Target, HEPN domain-containing protein (possibly one domain of it): MIKIEIAEHINQYEYNEKVIEWCQSSEFPYYDWVIIITFYSALHKIDCCLHQIGLTDRDITSFRNEAKYGHQARNYEVMLNFKEIKQDYITLYTECRKLRYDQYKLNDISKEDLESFINIWYNKIKPFSLSKRSNSSKEIKRRRYKRKI
Starting binder, an 85-residue minibinder: EYTEEEYEERTEVLEDYIEDSYERGFRITEEKTIDLMDVFGLDPKDFLRVVKRLEKKLKKKKQDKKTKEMLKMARLMKRVLRRKL

The two are predicted to dock like this:
Amino acid sequence: MIKIEIAEHINQYEYNEKVIEWCQSSEFPYYDWVIIITFYSALHKIDCCLHQIGLTDRDITSFRNEAKYGHQARNYEVMLNFKEIKQDYITLYTECRKLRYDQYKLNDISKEDLESFINIWYNKIKPFSLSKRSNSSKEIKRRRYKRKI
Amino acid sequence: EYTEEEYEERTEVLEDYIEDSYERGFRITEEKTIDLMDVFGLDPKDFLRVVKRLEKKLKKKKQDKKTKEMLKMARLMKRVLRRKL
Repeated sequence: MIKIEIAEHINQYEYNEKVIEWCQSSEFPYYDWVIIITFYSALHKIDCCLHQIGLTDRDITSFRNEAKYGHQARNYEVMLNFKEIKQDYITLYTECRKLRYDQYKLNDISKEDLESFINIWYNKIKPFSLSKRSNSSKEIKRRRYKRKI
Repeated sequence: EYTEEEYEERTEVLEDYIEDSYERGFRITEEKTIDLMDVFGLDPKDFLRVVKRLEKKLKKKKQDKKTKEMLKMARLMKRVLRRKL
């Protein structure tokens, strides 16, 4: 059950990675789209990790029916559980969100901006794995979260 | 409306985030405050309530260097959010 959901997220992550590699090697000039694809690659990686600690897709997406934005439940769980990469993920989230809302500026994103986005924030998340962290990881905060309907 | 338990949970999450920011050398700016409001999914009134709870919690702690810097960050956030009301 959890393995089935993880496999679907891995498939999407691997698909997005191929697109990112193609954009970099071809010098694809629409850097905002690369940032968006990169963020969603990180999102699927994070969902794999959340599933590994026992959270379902429902847990990740159904945080308090009163959430104002669609990603709030995931953001909350990342901040609670993944100390090592939470600021990196949150930065990817907020920067990508600015592009999608009213801050969309096709010609304002430089190649340097894209390279910083990938090399500073995304590359921290890309290798992140709970199984590789068992011997060297800092404490992973696990919280029992009460859901109120 | 959020319950008191829900505000306390969010306060703990914010405290951990700000502490990690201090430890990693990240600054909490005005822009970051607005970003965090969106991250928490709270409007300015509700997020201000969380920040005020954090400020009170930090005032009760021993005022070492880390706590003082975290308190400065919380006070900046409080000022920014008040302007958004």

The site on the target was mostly helical. Tyr76, Met79, Leu80, Ile90 and Tyr93 gave it a greasy and partly aromatic center, and Lys68, Lys83, Lys86, Arg97, Lys98, Lys124 and Lys141 placed positive charge around it. Asn75, Gln87 and Thr94 added polar contacts, and Tyr145 lay toward one end. The binder met this surface with two helices. In the starting design, helix 1 placed Val13 on Tyr76, Met79 and Leu80, while Tyr17 and Ser21 reached Gln87. Helix 2 set Val39 against Asn75, Met79, Ile90 and Tyr93, and aimed Glu31 and Asp35 at Lys98. Both the structures and the binding outcomes described here came from computation; they are sensible estimates by a predictive model, and nothing was measured. Each design was built on the baseline, meaning the best design up to that point.

The first design combined Glu1Asp, Arg10Asn and Phe26His. Binder residue 1 had no steady contact, Arg10 only grazed the target's Tyr76, and Phe26, in the loop between the helices, lay against Gln87 and Trp121. With these substitutions applied, binding to the target was predicted to be maintained, so the baseline stayed as it was. Asn10 hydrogen-bonded to Tyr145 and His26 to Gln87, while Glu9 lost its salt bridge with Arg64. New polar contacts probably offset what was given up.

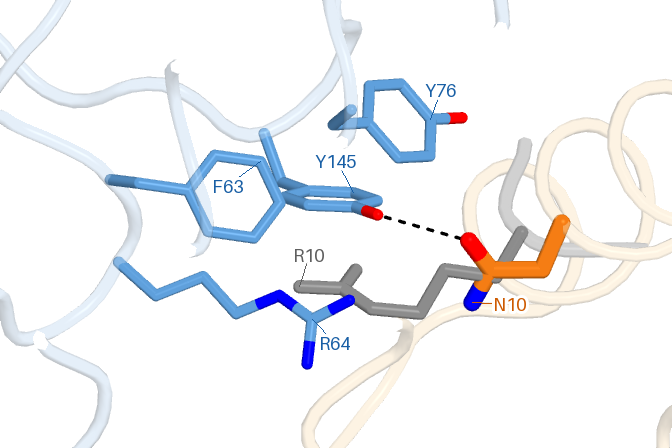
Arg10Asn near the target's Phe63, Arg64, Tyr76 and Tyr145, with the old side chain in gray, the new one in orange and the target's residues in blue. Throughout, dashed lines are the polar contacts of just the one model drawn; the text follows the consensus of the predictions, so the two can differ.

Glu6Asp and Glu9Tyr came next, both on helix 1. Glu6 had sat close to the target's Glu66, a like charge, and Glu9 had paired with Arg64 and rested on Tyr145. It was through these two substitutions that the binder was modified, and its predicted affinity for the target rose; both were carried forward into a new baseline. Tyr9 now packed on Phe63, Tyr76, Leu80 and Tyr145, and Asp6 formed a salt bridge with Arg64 and a hydrogen bond to Tyr145, though it remained near Glu66. An aromatic ring likely suited the aromatic and greasy patch at residue 9, but the two changes were not separated.

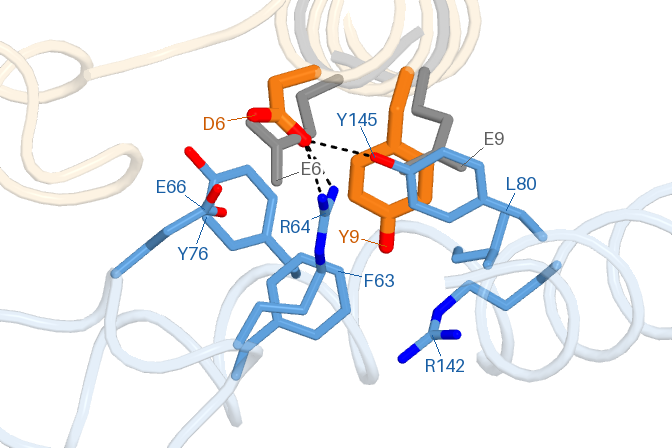
Glu9Tyr and Glu6Asp near the target's Phe63, Arg64, Glu66, Tyr76, Leu80, Arg142 and Tyr145.

Another design carried Tyr9Met, Glu31Ile and Asp38Lys. Tyr9 held the packing just described, Glu31 paired with Lys98, and Asp38 on helix 2 packed on and hydrogen-bonded to Tyr93 while forming a salt bridge with Arg97. Affinity of the binder for the target following these substitutions, with the baseline as reference, was predicted to decrease greatly, and none was kept. The model could not place the binder with confidence, so there were no new contacts to read. Lys38 would have put positive charge beside Arg97, a likely contributor.

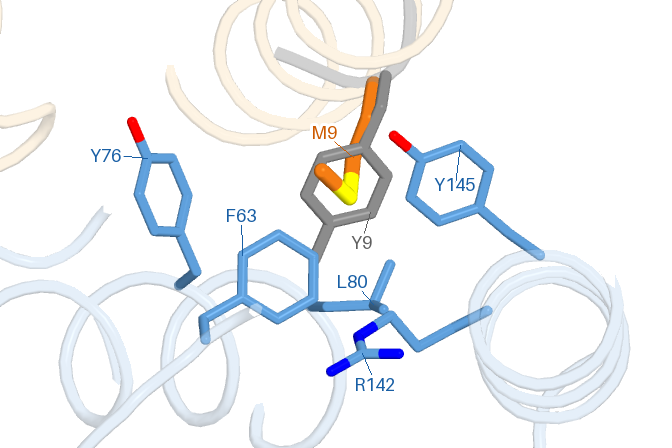
Tyr9Met, laid onto the earlier design's pose, near the target's Phe63, Tyr76, Leu80, Arg142 and Tyr145.

Glu5Asp, Tyr9Asp and Val39Ile were then tried together. Glu5 merely brushed Tyr145 and Lys148, Tyr9 packed as before, and Val39 packed on Asn75, Met79, Ile90 and Tyr93, with its backbone hydrogen-bonded to Asn75. Within the binder, these changes were predicted to decrease its affinity for the target by a wide margin, and the baseline stood. No trustworthy placement emerged. Isoleucine is bulkier than valine and may have crowded a close-fitting spot, though the effect of each change could not be told apart.

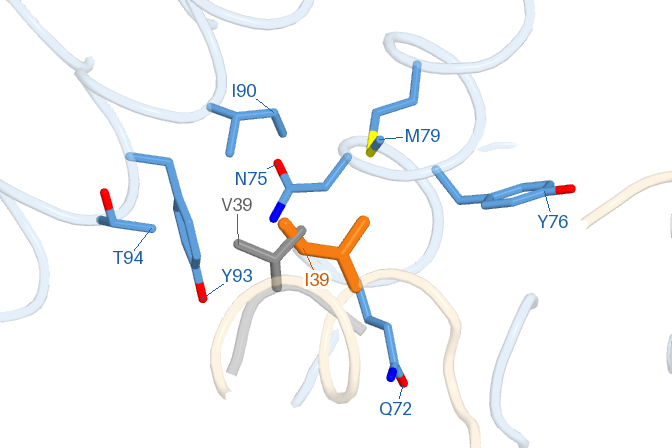
Val39Ile near the target's Gln72, Asn75, Tyr76, Met79, Ile90, Tyr93 and Thr94.

Tyr9Asp returned, this time with Arg10Asp. Arg10 had formed a salt bridge with the target's Glu66 and had packed on and hydrogen-bonded to Tyr76. Relative to the baseline, the pair was not predicted to alter the association with the target appreciably, and neither was adopted. The binder shifted on the site. Asp9 paired with Arg64 and Lys146, and Asp10 paired with Lys68 while keeping its contacts with Tyr76. Tyr17 lost its packing on Met79 and its hydrogen bond to Gln87. The new salt bridges probably paid for the lost packing.

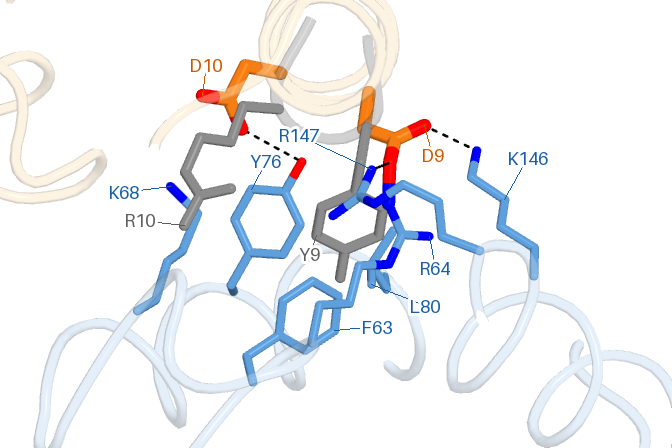
Tyr9Asp and Arg10Asp near the target's Phe63, Arg64, Lys68, Tyr76, Leu80, Lys146 and Arg147.

Arg24Gln and Asp38Arg followed. Arg24, near the end of helix 1, hydrogen-bonded to the backbone of Glu84, packed on Gln87 and formed a salt bridge with Asp88; Asp38 served Tyr93 and Arg97. With both substitutions applied, binding to the target was predicted to be severely reduced, and the baseline was retained. The modelled complex lost its defined arrangement. Each change removed a charge that had faced its opposite on the target, and Arg38 would also have met Arg97 with like charge, which plausibly accounts for the drop.

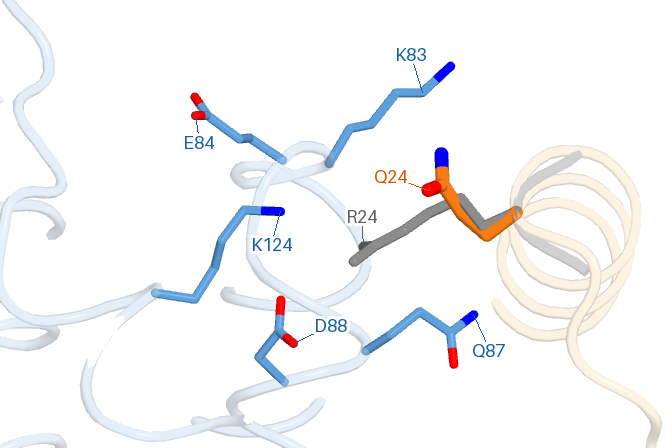
Arg24Gln, laid onto the earlier design's pose, near the target's Lys83, Glu84, Gln87, Asp88 and Lys124.

One design paired Tyr9Asp with Gly41Asn. Tyr9 still packed on Phe63, Tyr76, Leu80 and Tyr145, whereas Gly41, in the loop after helix 2, made only slight contact with Lys68 and Gln72. It was through this pair that the binder was modified, and its predicted affinity for the target fell steeply; neither change was kept. The model gave no reliable pose. The contacts do not explain the size of the loss, since Asp9 had been tolerated alongside Asp10 and Gly41 did little at the interface.

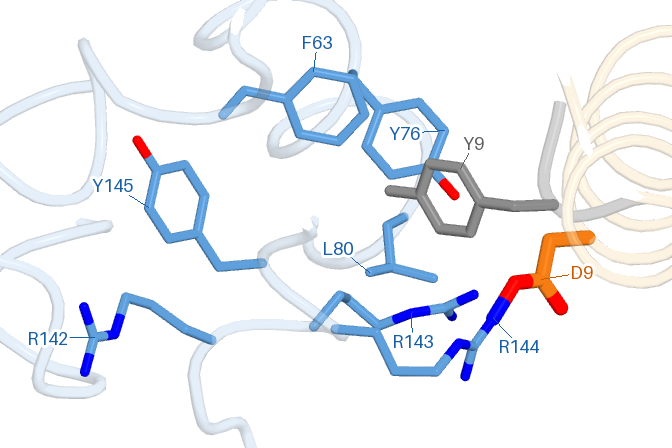
Tyr9Asp near the target's Phe63, Tyr76, Leu80, Arg142, Arg143, Arg144 and Tyr145.

On helix 2, Asp35Glu was joined with Phe40Gln. Asp35 packed on Thr94 and paired with Lys98 despite lying near Glu95, and Phe40 packed on Tyr76 and Met79, with its backbone hydrogen-bonded to Tyr76. Affinity of the binder for the target following these substitutions, with the baseline as reference, was predicted to decrease, and they were set aside. Glu35 kept the old contacts and added a hydrogen bond to Thr94, but Gln40 touched only Met79. The pose moved, and Arg10 lost its links to Glu66 and Tyr76. Swapping an aromatic ring for a polar chain at residue 40 was the likelier cost.

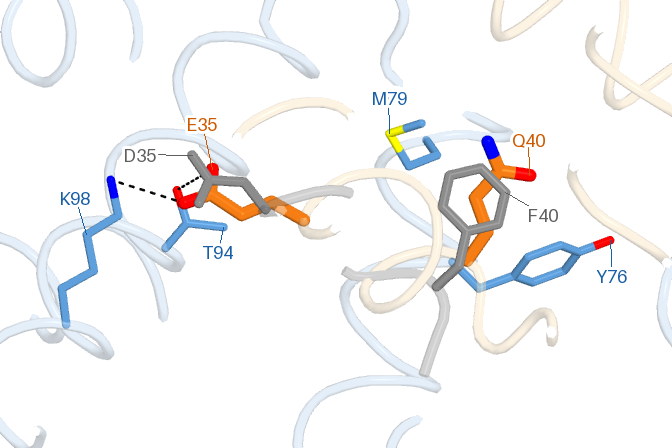
Asp35Glu and Phe40Gln near the target's Tyr76, Met79, Thr94 and Lys98.

Tyr2Leu and Val13Asp were tested together. Tyr2 lay against the target's Glu66, and Val13 packed on Tyr76 and Met79. Within the binder, these changes were predicted to decrease its affinity for the target drastically, and the baseline did not move. The binder no longer had a dependable position on the site. Asp13 would have set a charged group against a greasy surface, which probably counted heavily.

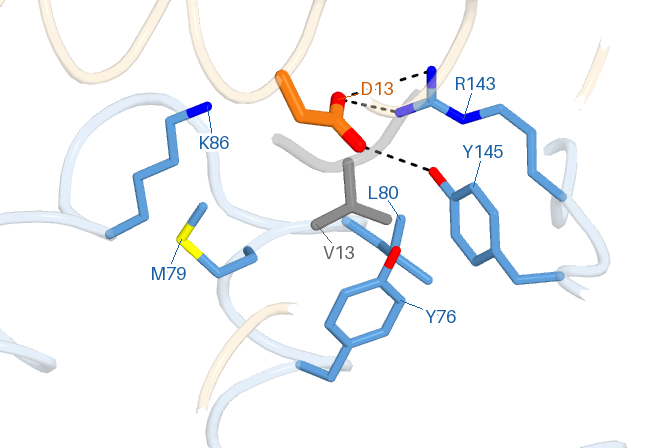
Val13Asp near the target's Tyr76, Met79, Leu80, Lys86, Arg143 and Tyr145.

A further design held Tyr17Phe, Asp20Thr and Val39Ala. Tyr17 packed on Met79 and Gln87 and hydrogen-bonded to Gln87, Asp20 packed on Lys86 and hydrogen-bonded to Gln87, and Val39 filled its usual place by Asn75, Met79, Ile90 and Tyr93. Relative to the baseline, the trio was predicted to weaken the association with the target profoundly, and nothing was carried over. The interface could not be modelled with confidence. Alanine is smaller than valine and would have offered less packing, but the three changes cannot be disentangled.

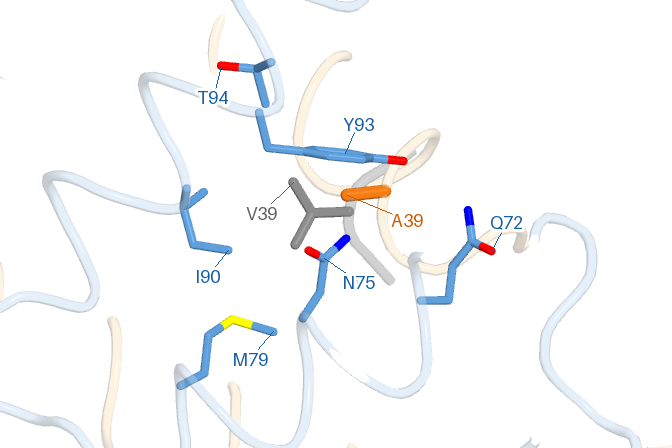
Val39Ala, laid onto the earlier design's pose, near the target's Gln72, Asn75, Met79, Ile90, Tyr93 and Thr94.

Ser21His, Arg24His and Phe40Asp came as a set. Ser21 hydrogen-bonded to Gln87, Arg24 reached the Glu84 backbone, Gln87 and Asp88, and Phe40 packed on Tyr76 and Met79. With these substitutions applied, binding to the target was predicted to be greatly reduced, and the baseline was left alone. No settled pose came out of the model. Asp40 would have replaced a large greasy ring with a small charged group beside Met79, a probable part of the loss.

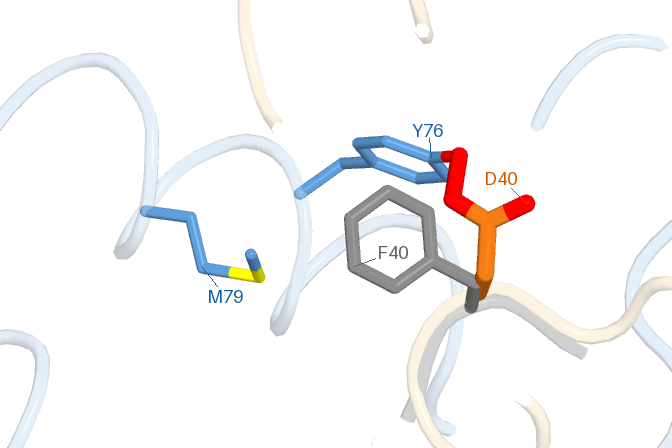
Phe40Asp near the target's Tyr76 and Met79.

Glu31Ser was then combined with Val39Ile. Glu31 formed its salt bridge with Lys98, although Glu95 was also close, and Val39 still packed among Asn75, Met79, Ile90 and Tyr93. It was through these substitutions that the binder was modified, and its predicted affinity for the target fell by a large amount; the baseline remained. Again the placement was too uncertain to interpret. Serine has no charge to offer Lys98, and isoleucine may have been too bulky, but either could have dominated.

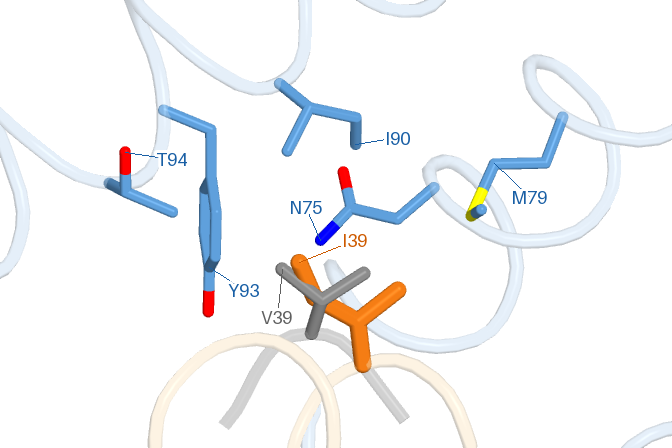
Val39Ile near the target's Asn75, Met79, Ile90, Tyr93 and Thr94.

Asp20Leu, Glu31Asp and Asp38Ser made up another design. Asp20 touched Lys86 and Gln87, Glu31 paired with Lys98, and Asp38 paired with Arg97 and hydrogen-bonded to Tyr93. Affinity of the binder for the target following these substitutions, with the baseline as reference, was predicted to decrease severely, so all three were dropped. The model did not commit to a pose. Two of the changes removed negative charge next to positive target residues, a reasonable though unproven explanation.

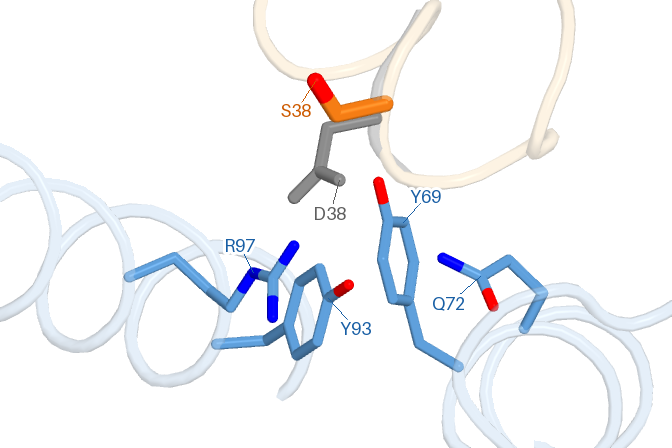
Asp38Ser, laid onto the earlier design's pose, near the target's Tyr69, Gln72, Tyr93 and Arg97.

Thr11Ala, Tyr17Phe and Phe26Glu were introduced together. Thr11 had no steady contact with the target, Tyr17 packed on Met79 and Gln87 and hydrogen-bonded to Gln87, and Phe26 lay on Gln87. Within the binder, these changes were predicted to increase its affinity for the target, and all three entered the baseline. Phe17 packed on Met79, Gln87 and Ile90, with its backbone now hydrogen-bonded to Gln87, while Glu26 scarcely met Gln87. The greasier ring at residue 17 probably suited Met79 and Ile90, but the shares of the other two changes are unknown.

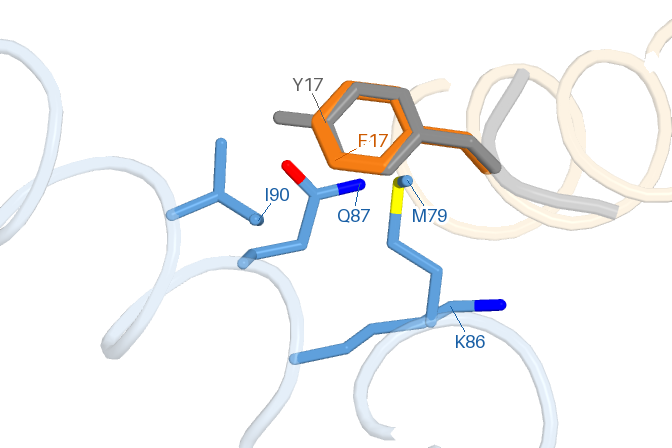
Tyr17Phe near the target's Met79, Lys86, Gln87 and Ile90.

On this new baseline, Glu5Ile was paired with Asp38Asn. Glu5 had only a passing contact with Lys148, and Asp38 packed on Tyr93 and Arg97, hydrogen-bonded to Tyr93 and formed a salt bridge with Arg97. Relative to the baseline, the pair was predicted to weaken the association with the target dramatically, and neither was retained. No firm pose was found. Asparagine is close to aspartate in size but uncharged, so losing the pairing with Arg97 likely mattered.

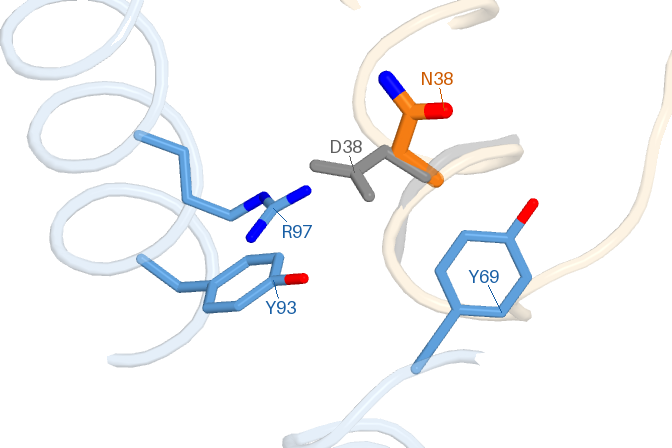
Asp38Asn, laid onto the earlier design's pose, near the target's Tyr69, Tyr93 and Arg97.

Asp6Glu and Asp35His came next. Asp6 formed a salt bridge with Arg64, and Asp35 packed on Thr94 and paired with Lys98. With these substitutions applied, binding to the target was predicted to be very much reduced, and the baseline held. Here the pose was still readable: Glu6 hardly touched Arg64, and His35 packed on Thr94 and Lys98 without a salt bridge. Lost charge pairing at both positions is the likely reason, and the two cannot be weighed separately.

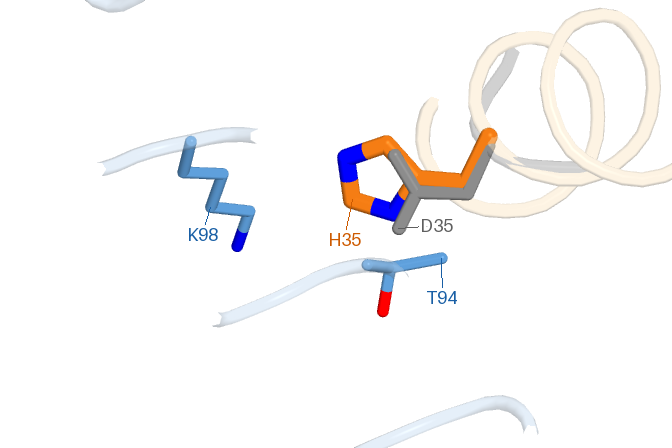
Asp35His near the target's Thr94 and Lys98.

Val13Ile and Asp16Gln were tried on helix 1. Val13 packed on Tyr76, Met79 and Leu80, and the backbone of Asp16 hydrogen-bonded to Lys86. It was through this pair that the binder was modified, and its predicted affinity for the target rose; both joined the baseline. Ile13 covered the same three residues, and Gln16 made light contact with Met79, Leu80, Lys86 and Lys141. Asp20 gained packing on Lys83 and a salt bridge with Lys86, but lost its hydrogen bond to Gln87. The larger greasy side chain at residue 13 probably helped, though Gln16 may have as well.

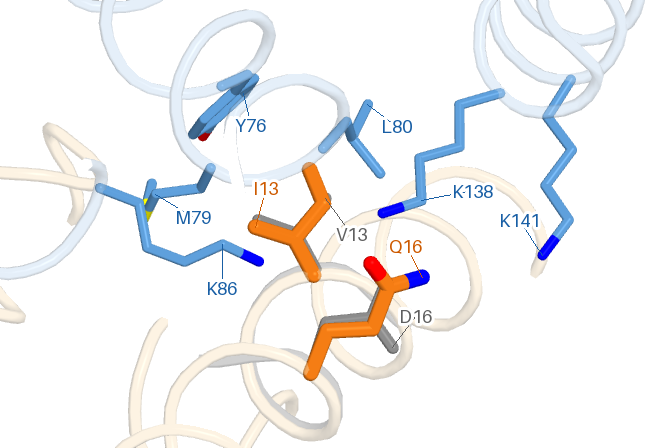
Val13Ile and Asp16Gln near the target's Tyr76, Met79, Leu80, Lys86, Lys138 and Lys141.

Glu5Arg, Arg10Gly and Asp20Pro formed the design tested against that baseline. Glu5 grazed Tyr145, Arg10 packed on and hydrogen-bonded to Tyr76, and Asp20 packed on Lys83 and Lys86 and paired with Lys86. Affinity of the binder for the target following these substitutions, with the baseline as reference, was predicted to decrease enormously, and none was adopted. The model had no confidence in any placement. Glycine and proline both tend to disrupt helices, and here both fell within helix 1, which may explain much of the loss.

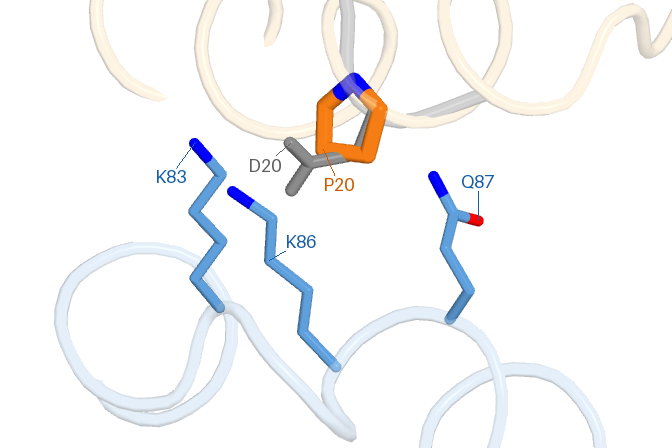
Asp20Pro near the target's Lys83, Lys86 and Gln87.

The best design overall was therefore the baseline carrying Glu6Asp, Glu9Tyr, Thr11Ala, Val13Ile, Asp16Gln, Tyr17Phe and Phe26Glu, predicted to bind far better than the starting design: EYTEEDYEYRAEILEQFIEDSYERGERITEEKTIDLMDVFGLDPKDFLRVVKRLEKKLKKKKQDKKTKEMLKMARLMKRVLRRKL

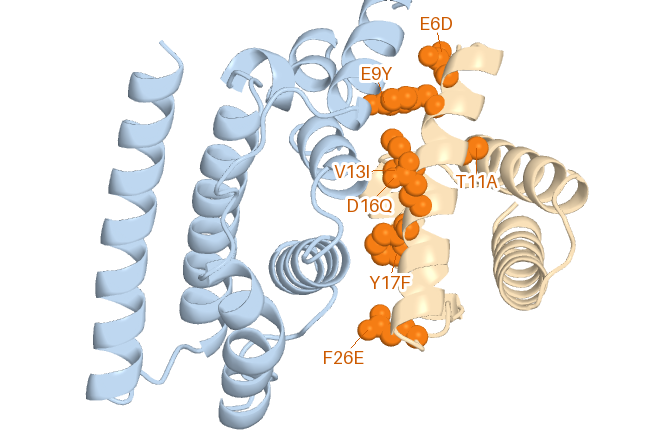
The whole final complex, with the target in pale blue, the binder in pale orange and the side chains that differ from the start as orange spheres.

For this target, the predictions favor a greasy core flanked by negative charge. On helix 1, residue 13 wants a branched greasy side chain against Tyr76, Met79 and Leu80; isoleucine appeared in an improved design and aspartate in a much weaker one. Phenylalanine at 17 looks suitable by Met79 and Ile90, although it also appeared in a poor combination. Tyrosine at 9 packs well, yet aspartate there was tolerated once, beside Asp10, so the ring is helpful rather than strictly required.

On helix 2, valine at 39 is the safest choice, since isoleucine and alanine appeared only in much weaker designs. Phenylalanine at 40 is best left in place, as glutamine and aspartate both came with losses.

Around that core, acidic side chains should face the target's basic ones: Asp20 toward Lys83 and Lys86, Glu31 and Asp35 toward Lys98, and Asp38 toward Arg97. Every replacement at these four positions accompanied a loss, even those that kept the charge, Asp35Glu and Glu31Asp. Arg24 is the useful exception, a positive residue facing Asp88. All of these positions were changed only in combination, so the advice is cautious. What to avoid is positive charge near Arg97, charged groups in the greasy center, and glycine or proline within helix 1.